The target is an AbrB family transcriptional regulator from Priestia.

Target sequence: MKSKGIIRRVDELGRVALPIEIRRIFNVKEKAPVKIHINENEDRIILKKNRHLLECMITGEISLQNRLYSGGIVLSTRGAEILFHALKNN

Starting nanobody, numbered sequentially along the chain: EVQLVESGGGLVQPGGSLTLSCAASGFTFSINPMAWYRQAPGKKRELVAFILSNGVIYYMDSVKGRFTISRDNAKNSVYLQMNSLRAEDTAVYYCAAYDPDLLRNSWGQGTLVTVSS

Backbone model:
Amino acid sequence: MKSKGIIRRVDELGRVALPIEIRRIFNVKEKAPVKIHINENEDRIILKKNRHLLECMITGEISLQNRLYSGGIVLSTRGAEILFHALKNN
Amino acid sequence: EVQLVESGGGLVQPGGSLTLSCAASGFTFSINPMAWYRQAPGKKRELVAFILSNGVIYYMDSVKGRFTISRDNAKNSVYLQMNSLRAEDTAVYYCAAYDPDLLRNSWGQGTLVTVSS
Repeated sequence: MKSKGIIRRVDELGRVALPIEIRRIFNVKEKAPVKIHINENEDRIILKKNRHLLECMITGEISLQNRLYSGGIVLSTRGAEILFHALKNN
Repeated sequence: EVQLVESGGGLVQPGGSLTLSCAASGFTFSINPMAWYRQAPGKKRELVAFILSNGVIYYMDSVKGRFTISRDNAKNSVYLQMNSLRAEDTAVYYCAAYDPDLLRNSWGQGTLVTVSS
């Protein structure tokens, strides 16, 4: 990404597309939440990635290494081991 | 919307007992796993126990045999019976419910348990 930026136009619905290269650099996937901030003094709109999305259902850990499973289940490695052991011993 | 309100904390002597309660609202309680966590001063929040909707239970090793988790789906409540309390059990205790749409837990404000002679 060059320092000069990428030009995009706001459409009739007020939307602007994030270029795929920017989405890849920040690992921003479809439906990912972003925060929108403004800096009125510098006439800037700032998009920040919301990094605290995935929290382990079992341990409460928040980590980029957590895995998302079917049904909206998020588990850390340790959370998965704990859950597996609990289910196996019943 | 989702609300979790813990109660039952207090000051207790070593060897004593307390019962923590968590009243839940704003979600379908009967199908959700529920859990208790605790956070001692200067430490990270840690899992104490969980209970699944089908009755499967887990306890951390240091509380096994002393703590009992239970749930009452008719009252939308989860409980933690704490017996044989020790100084190292001193912490803020949190009730949590997992939200699979938001991919995160909802937390209560916590209830303080202090075990001191």

Every structure here is computed, and every statement about binding is a prediction from a modelled interface, not a measurement.

## Candidate 1: P33H

Histidine replaces P33 in the binder's CDR1. The starting design has no reliable pose, so the proline's contacts are unknown. The predicted outcome is a loss of affinity. The variant cannot be placed reliably either, leaving no contacts to explain the result, and proline stays.

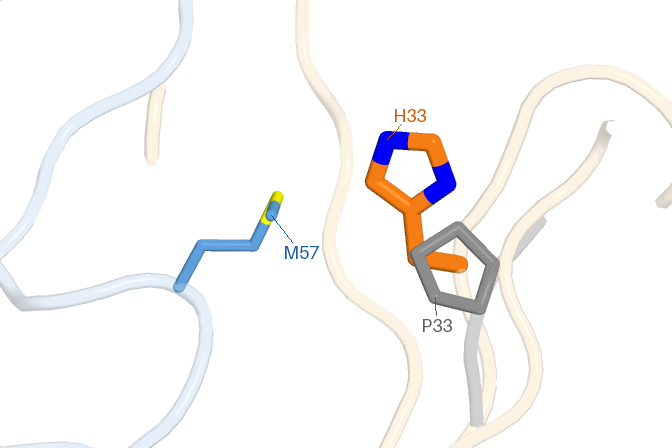
P33H near target M57, with the old side chain gray, the new one orange and target residues blue. Throughout, dashed lines are the polar contacts of just the one model drawn; a bond that most other predictions lack is treated as absent in the text.

## Candidate 2: P33D

The same proline becomes a short, negatively charged aspartate. As a variant of the starting design, P33D is predicted to be a weaker binder. Its placement remains uncertain, and it is set aside.

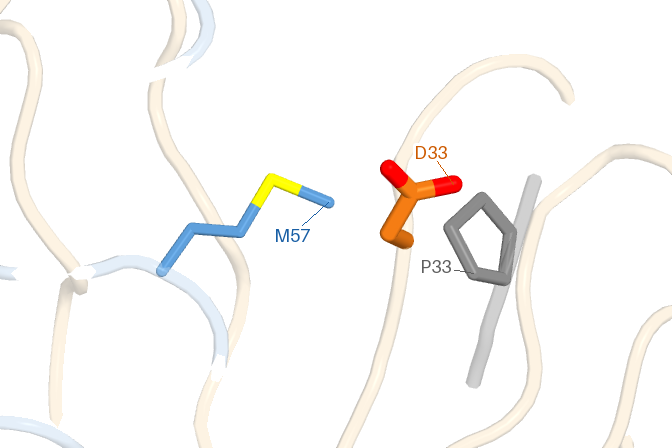
P33D near target M57.

## Candidate 3: Y98P

Proline replaces the binder's CDR3 residue Y98, whose partners are also unknown. Once Y98P is in the sequence, affinity is expected to be lower. Proline removes an aromatic ring and restricts the backbone, but without a dependable pose neither effect can be blamed.

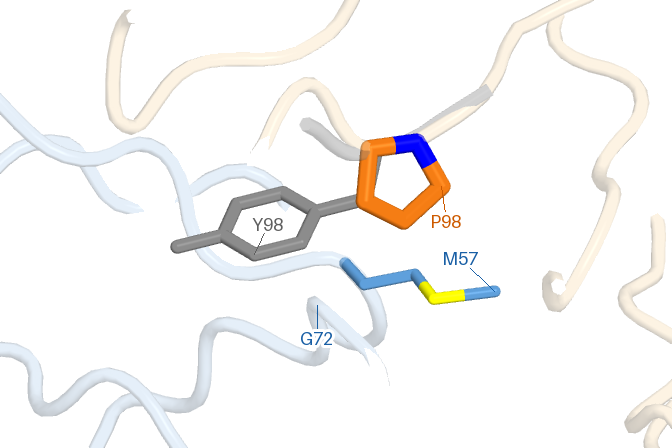
Y98P with target M57 and G72, the old binder laid onto the new pose.

## Candidate 4: Y98F

Phenylalanine keeps the ring of binder Y98 and removes only its hydroxyl. The prediction for Y98F is a loss of affinity. This suggests that the hydroxyl is useful, although the model is too uncertain to identify a partner.

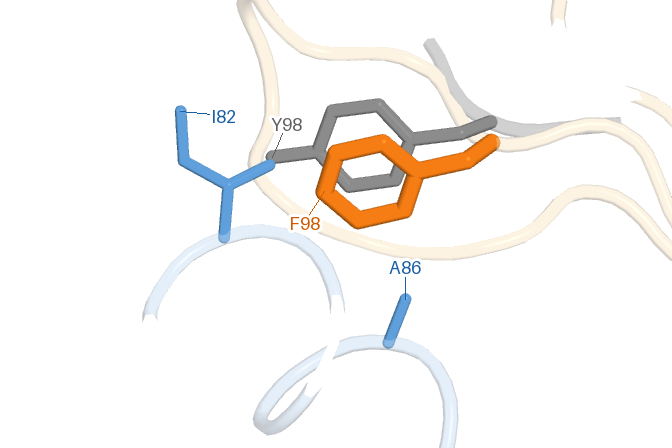
Y98F with target I82 and A86, the old binder laid onto the new pose.

## Candidate 5: Y58F

The binder's Y58, in CDR2 and without known contacts, loses its hydroxyl in the same way. This variant is modelled as a weaker binder than the starting design. No trustworthy pose explains why, and the starting sequence remains the best design so far.

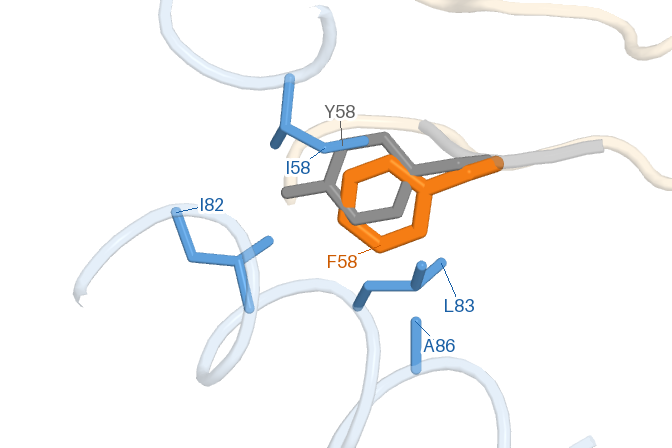
Y58F with target I58, I82, L83 and A86, the old binder laid onto the new pose.

## Candidate 6: P33M

Binder P33, still without assigned contacts, becomes methionine. With P33M in place, predicted affinity is higher. A credible pose now emerges, with M33 resting against target M57 and I58. A flexible, nonpolar side chain probably suits this hydrophobic loop better than histidine or aspartate does, and reaches farther than proline. P33M is carried forward.

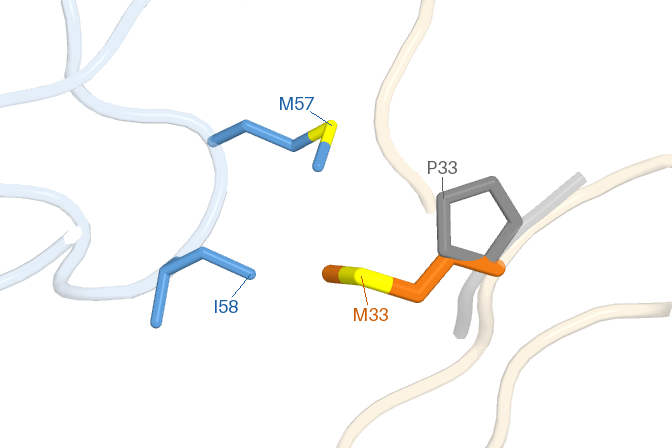
P33M with target M57 and I58.

## Candidate 7: N32I

Isoleucine replaces the binder's N32, a polar CDR1 residue that makes no consistent contact with the target. The predicted outcome is a large gain of affinity.

I32 packs against target M57, and the surrounding contacts shift. Binder Y37, in the framework, gains a hydrogen bond to the backbone of target M57 and packs against target I58, while binder Y58 meets target A86. In exchange, binder M33 leaves target I58, and binder N105 loses its packing on target E55 and its bond to the backbone of target C56. The gain plausibly comes from covering target M57 together with this reseating. N32I is kept.

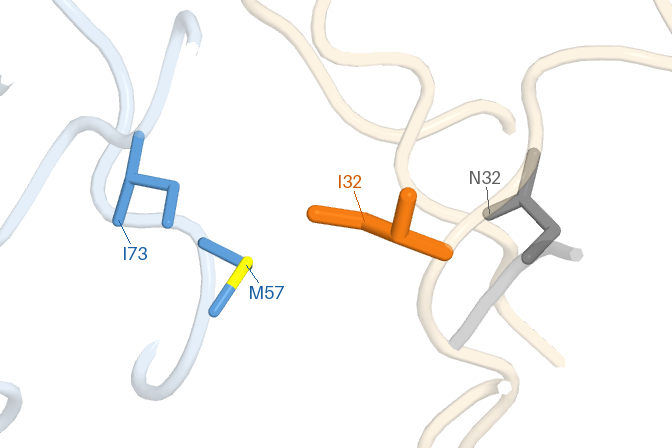
N32I with target M57 and I73.

## Candidate 8: I32V

Binder I32, which lies against target M57, is shortened by one carbon to valine. As a variant of the best design so far, I32V is predicted to bind much more weakly. V32 holds no steady contact, and binder N105 loses a hydrogen bond to the backbone of target M57, although binder M33 regains target I58. Hydrophobic character alone seems insufficient without isoleucine's reach, and I32 stays.

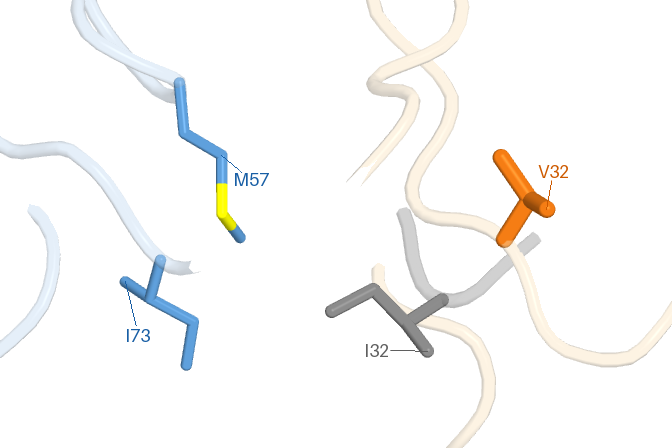
I32V with target M57 and I73.

## Candidate 9: N105S

Serine replaces the binder's CDR3 residue N105, which hydrogen-bonds to target E55 and to the backbone of target M57. Once N105S is present, computed affinity is about the same. S105 only grazes target E55, so the asparagine's bonds may bring little net benefit, perhaps because water can satisfy the same groups. The replacement is not adopted.

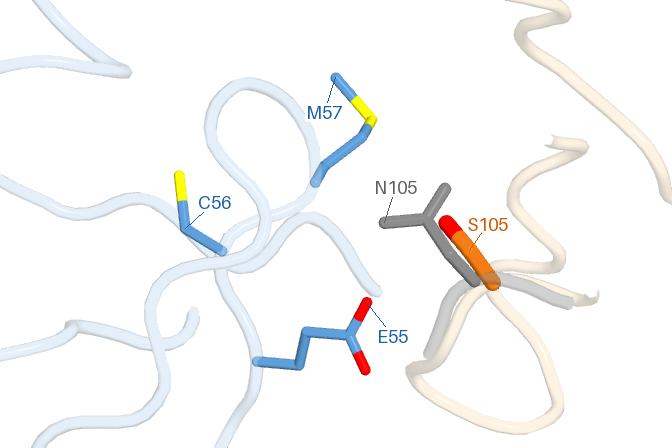
N105S with target E55, C56 and M57.

## Candidate 10: Y98R

In the best design so far, binder Y98 packs against target M57 and hydrogen-bonds to the backbone of target G72 and V74. Here it becomes arginine. The predicted outcome is a large loss of affinity.

R98 still touches target M57 but bonds to the backbone of target E55 instead. Binder L103 loses its packing on target L68 and V74, and binder N105 rearranges against target E55. Tyrosine probably anchors CDR3 along the target strand in a way that arginine cannot, and it is retained.

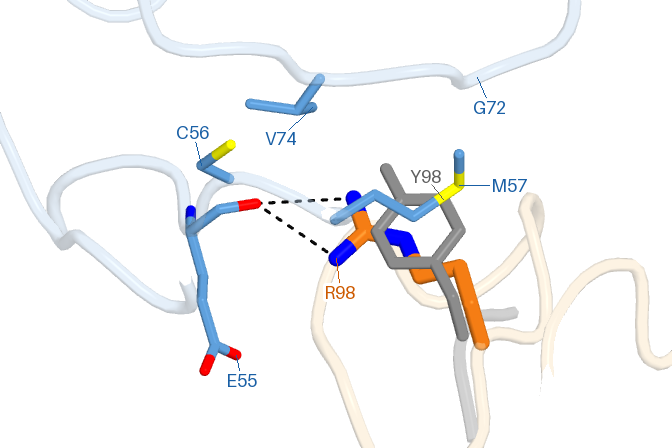
Y98R with target E55, C56, M57, G72 and V74, the old binder laid onto the new pose.

## Candidate 11: R104L

Leucine replaces R104 in the binder's CDR3, which only brushes target E55. The variant is predicted to be a far weaker binder, and it no longer has a reliable pose. So slight a contact does not explain the result. Arginine may support the loop's shape or offer a favorable charge near target E55, and it stays.

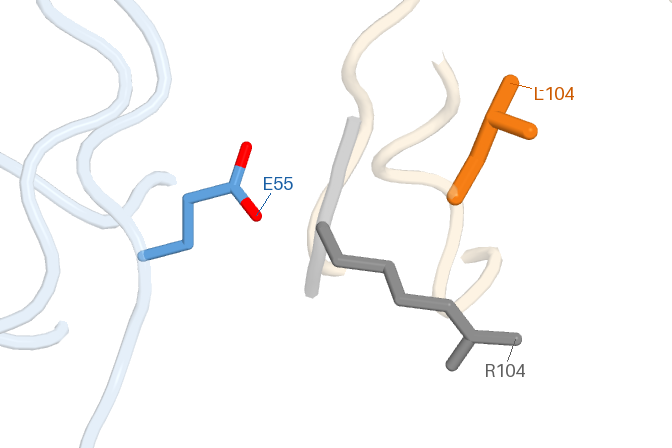
R104L with target E55, the variant laid onto the earlier design's pose.

## Candidate 12: I32T

Binder I32, packed against target M57, becomes the smaller, more polar threonine. With I32T in the sequence, affinity is expected to be much lower.

Like valine, T32 makes no lasting contact, and binder M33 returns to target I58. Binder Y37 loses its packing on target I58, binder N105 its bond to the backbone of target M57, and binder W107 its bond to target E55. Again the size and shape of isoleucine appear to seat the wider interface, so I32 remains.

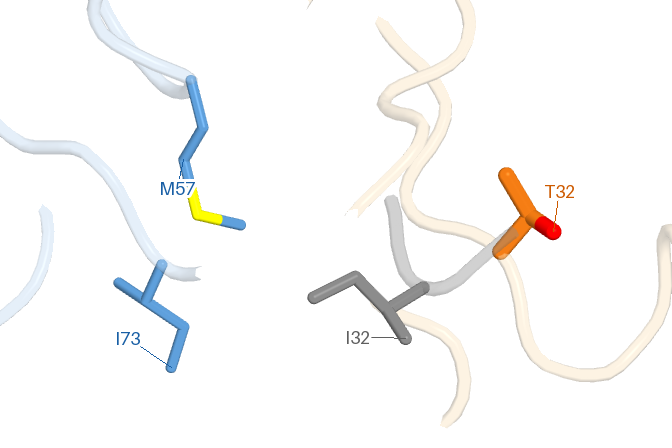
I32T with target M57 and I73.

## Candidate 13: I57L

The binder's I57, a CDR2 residue in marginal contact with target N90, becomes its isomer leucine. The prediction is essentially no change in affinity. The backbone of L57 bonds to target N90, and that of binder N105 bonds to target E55. Extra hydrogen bonds in a model evidently need not improve it, and I57 is retained.

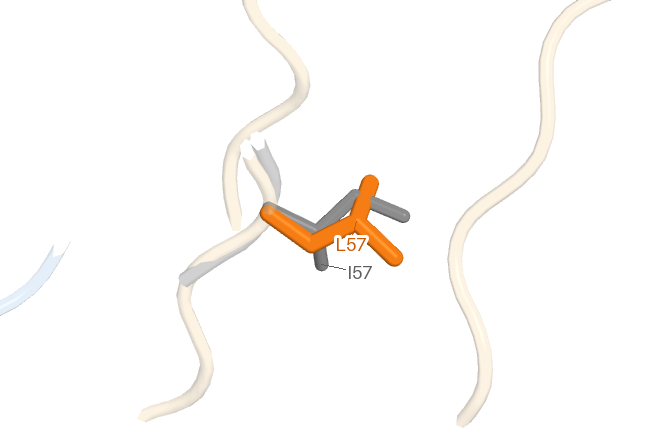
I57L, the old binder laid onto the new pose, with no target residue close enough to draw.

## Candidate 14: M33K+P100T

Lysine replaces binder M33, which packs against target M57, and threonine replaces the binder's CDR3 residue P100, which rests on target G72. As a variant of the best design so far, M33K+P100T is predicted to be a stronger binder.

K33 hydrogen-bonds to the backbone of target M57, and T100 keeps the contact with target G72. Binder I32 now also reaches target I73. Binder N105 packs against target E55 and moves its bond from the backbone of target M57 to that of C56. Lysine may preserve methionine's reach while adding a donor, and threonine may relax the loop, but neither is tested alone. Both are carried forward.

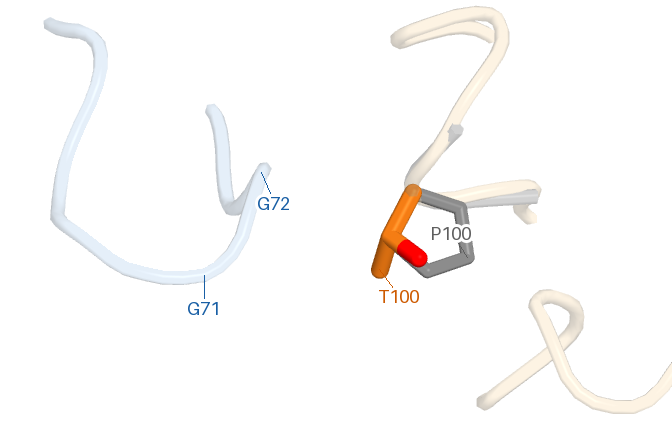
P100T with target G71 and G72, the old binder laid onto the new pose.

## Candidate 15: F50N+Y98F

Asparagine replaces the binder's CDR2 residue F50, which contacts target I58 and A86. Phenylalanine replaces binder Y98, which touches target M57 and bonds to the backbone of target G72 and V74. With both in place, predicted affinity is far lower.

No dependable pose remains. The pair removes both a hydrophobic contact and the hydroxyl that likely holds the target strand. Y98F alone is unfavorable in the starting design, but its share of this loss is unknown. Neither replacement is kept.

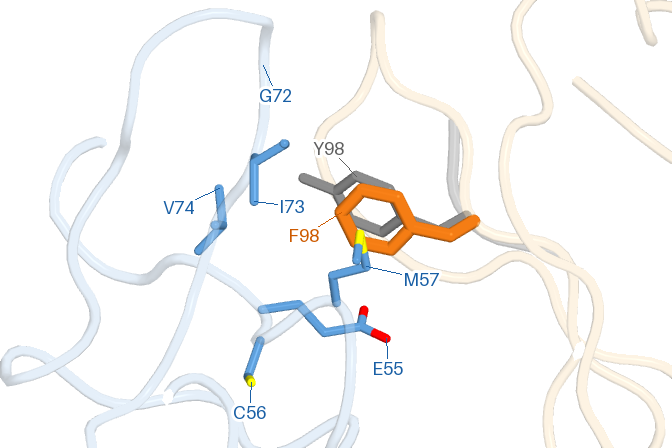
Y98F with target E55, C56, M57, G72, I73 and V74, the variant laid onto the earlier design's pose.

## Candidate 16: F50M+R104Q

Binder F50, against target I58 and A86, becomes methionine, while binder R104, at the fringe of target E55, becomes glutamine. The predicted outcome is a loss of affinity. M50 keeps target I58 but loses A86, and Q104 only skims target K48 and E55. The missing ring, the missing charge or both could be responsible, and the pair is set aside.

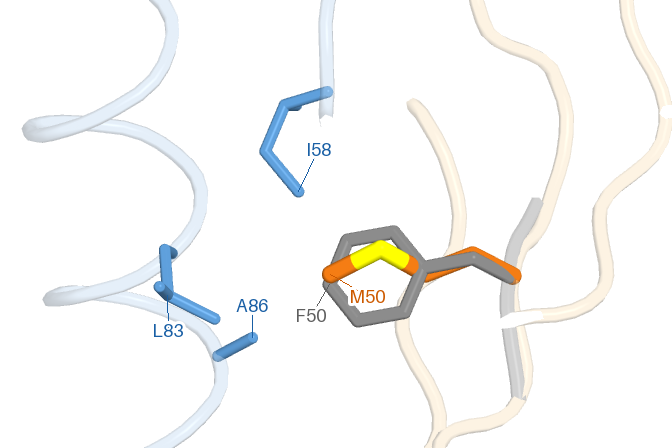
F50M with target I58, L83 and A86, the old binder laid onto the new pose.

## The final design and what the target favors

The best design overall is candidate 14, which differs from the start by N32I+P33K+P100T. It is predicted to bind far better than the start, with moderate confidence in its interface.

Final sequence: EVQLVESGGGLVQPGGSLTLSCAASGFTFSIIKMAWYRQAPGKKRELVAFILSNGVIYYMDSVKGRFTISRDNAKNSVYLQMNSLRAEDTAVYYCAAYDTDLLRNSWGQGTLVTVSS

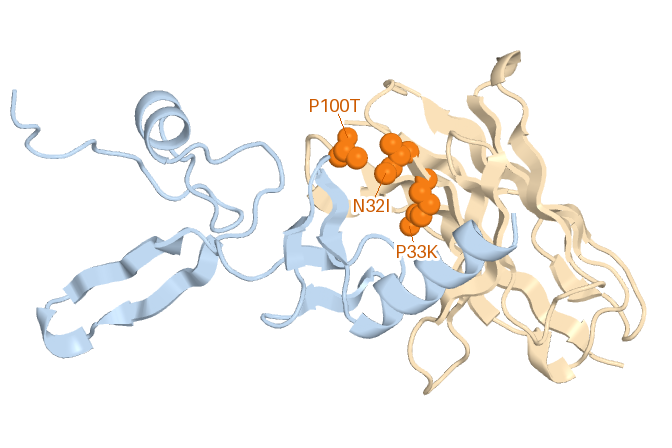
The final complex, with the target pale blue, the binder pale orange and side chains that differ from the start as orange spheres.

The predictions favor a binder that covers the target's hydrophobic M57 and I58 while hydrogen-bonding to the nearby backbone. In CDR1, this means isoleucine at 32 and a long side chain at 33, either methionine or, alongside T100, lysine. In CDR3, they favor tyrosine at 98 for the backbone of target G72 and V74, with binder L103 against target L68, G72 and V74.

The binder's nonpolar and aromatic F50, V56 and Y58 meet the target helix around A86. From the framework, Y37 engages target I58 and W107 bonds to target E55.

Binder positions 57 and 105 tolerate the conservative replacements tried. The predictions disfavor smaller side chains at 32, histidine or aspartate at 33, and every tested replacement of Y58 or Y98. They also favor keeping R104 despite its slight contact, and F50, although that residue is changed only in pairs.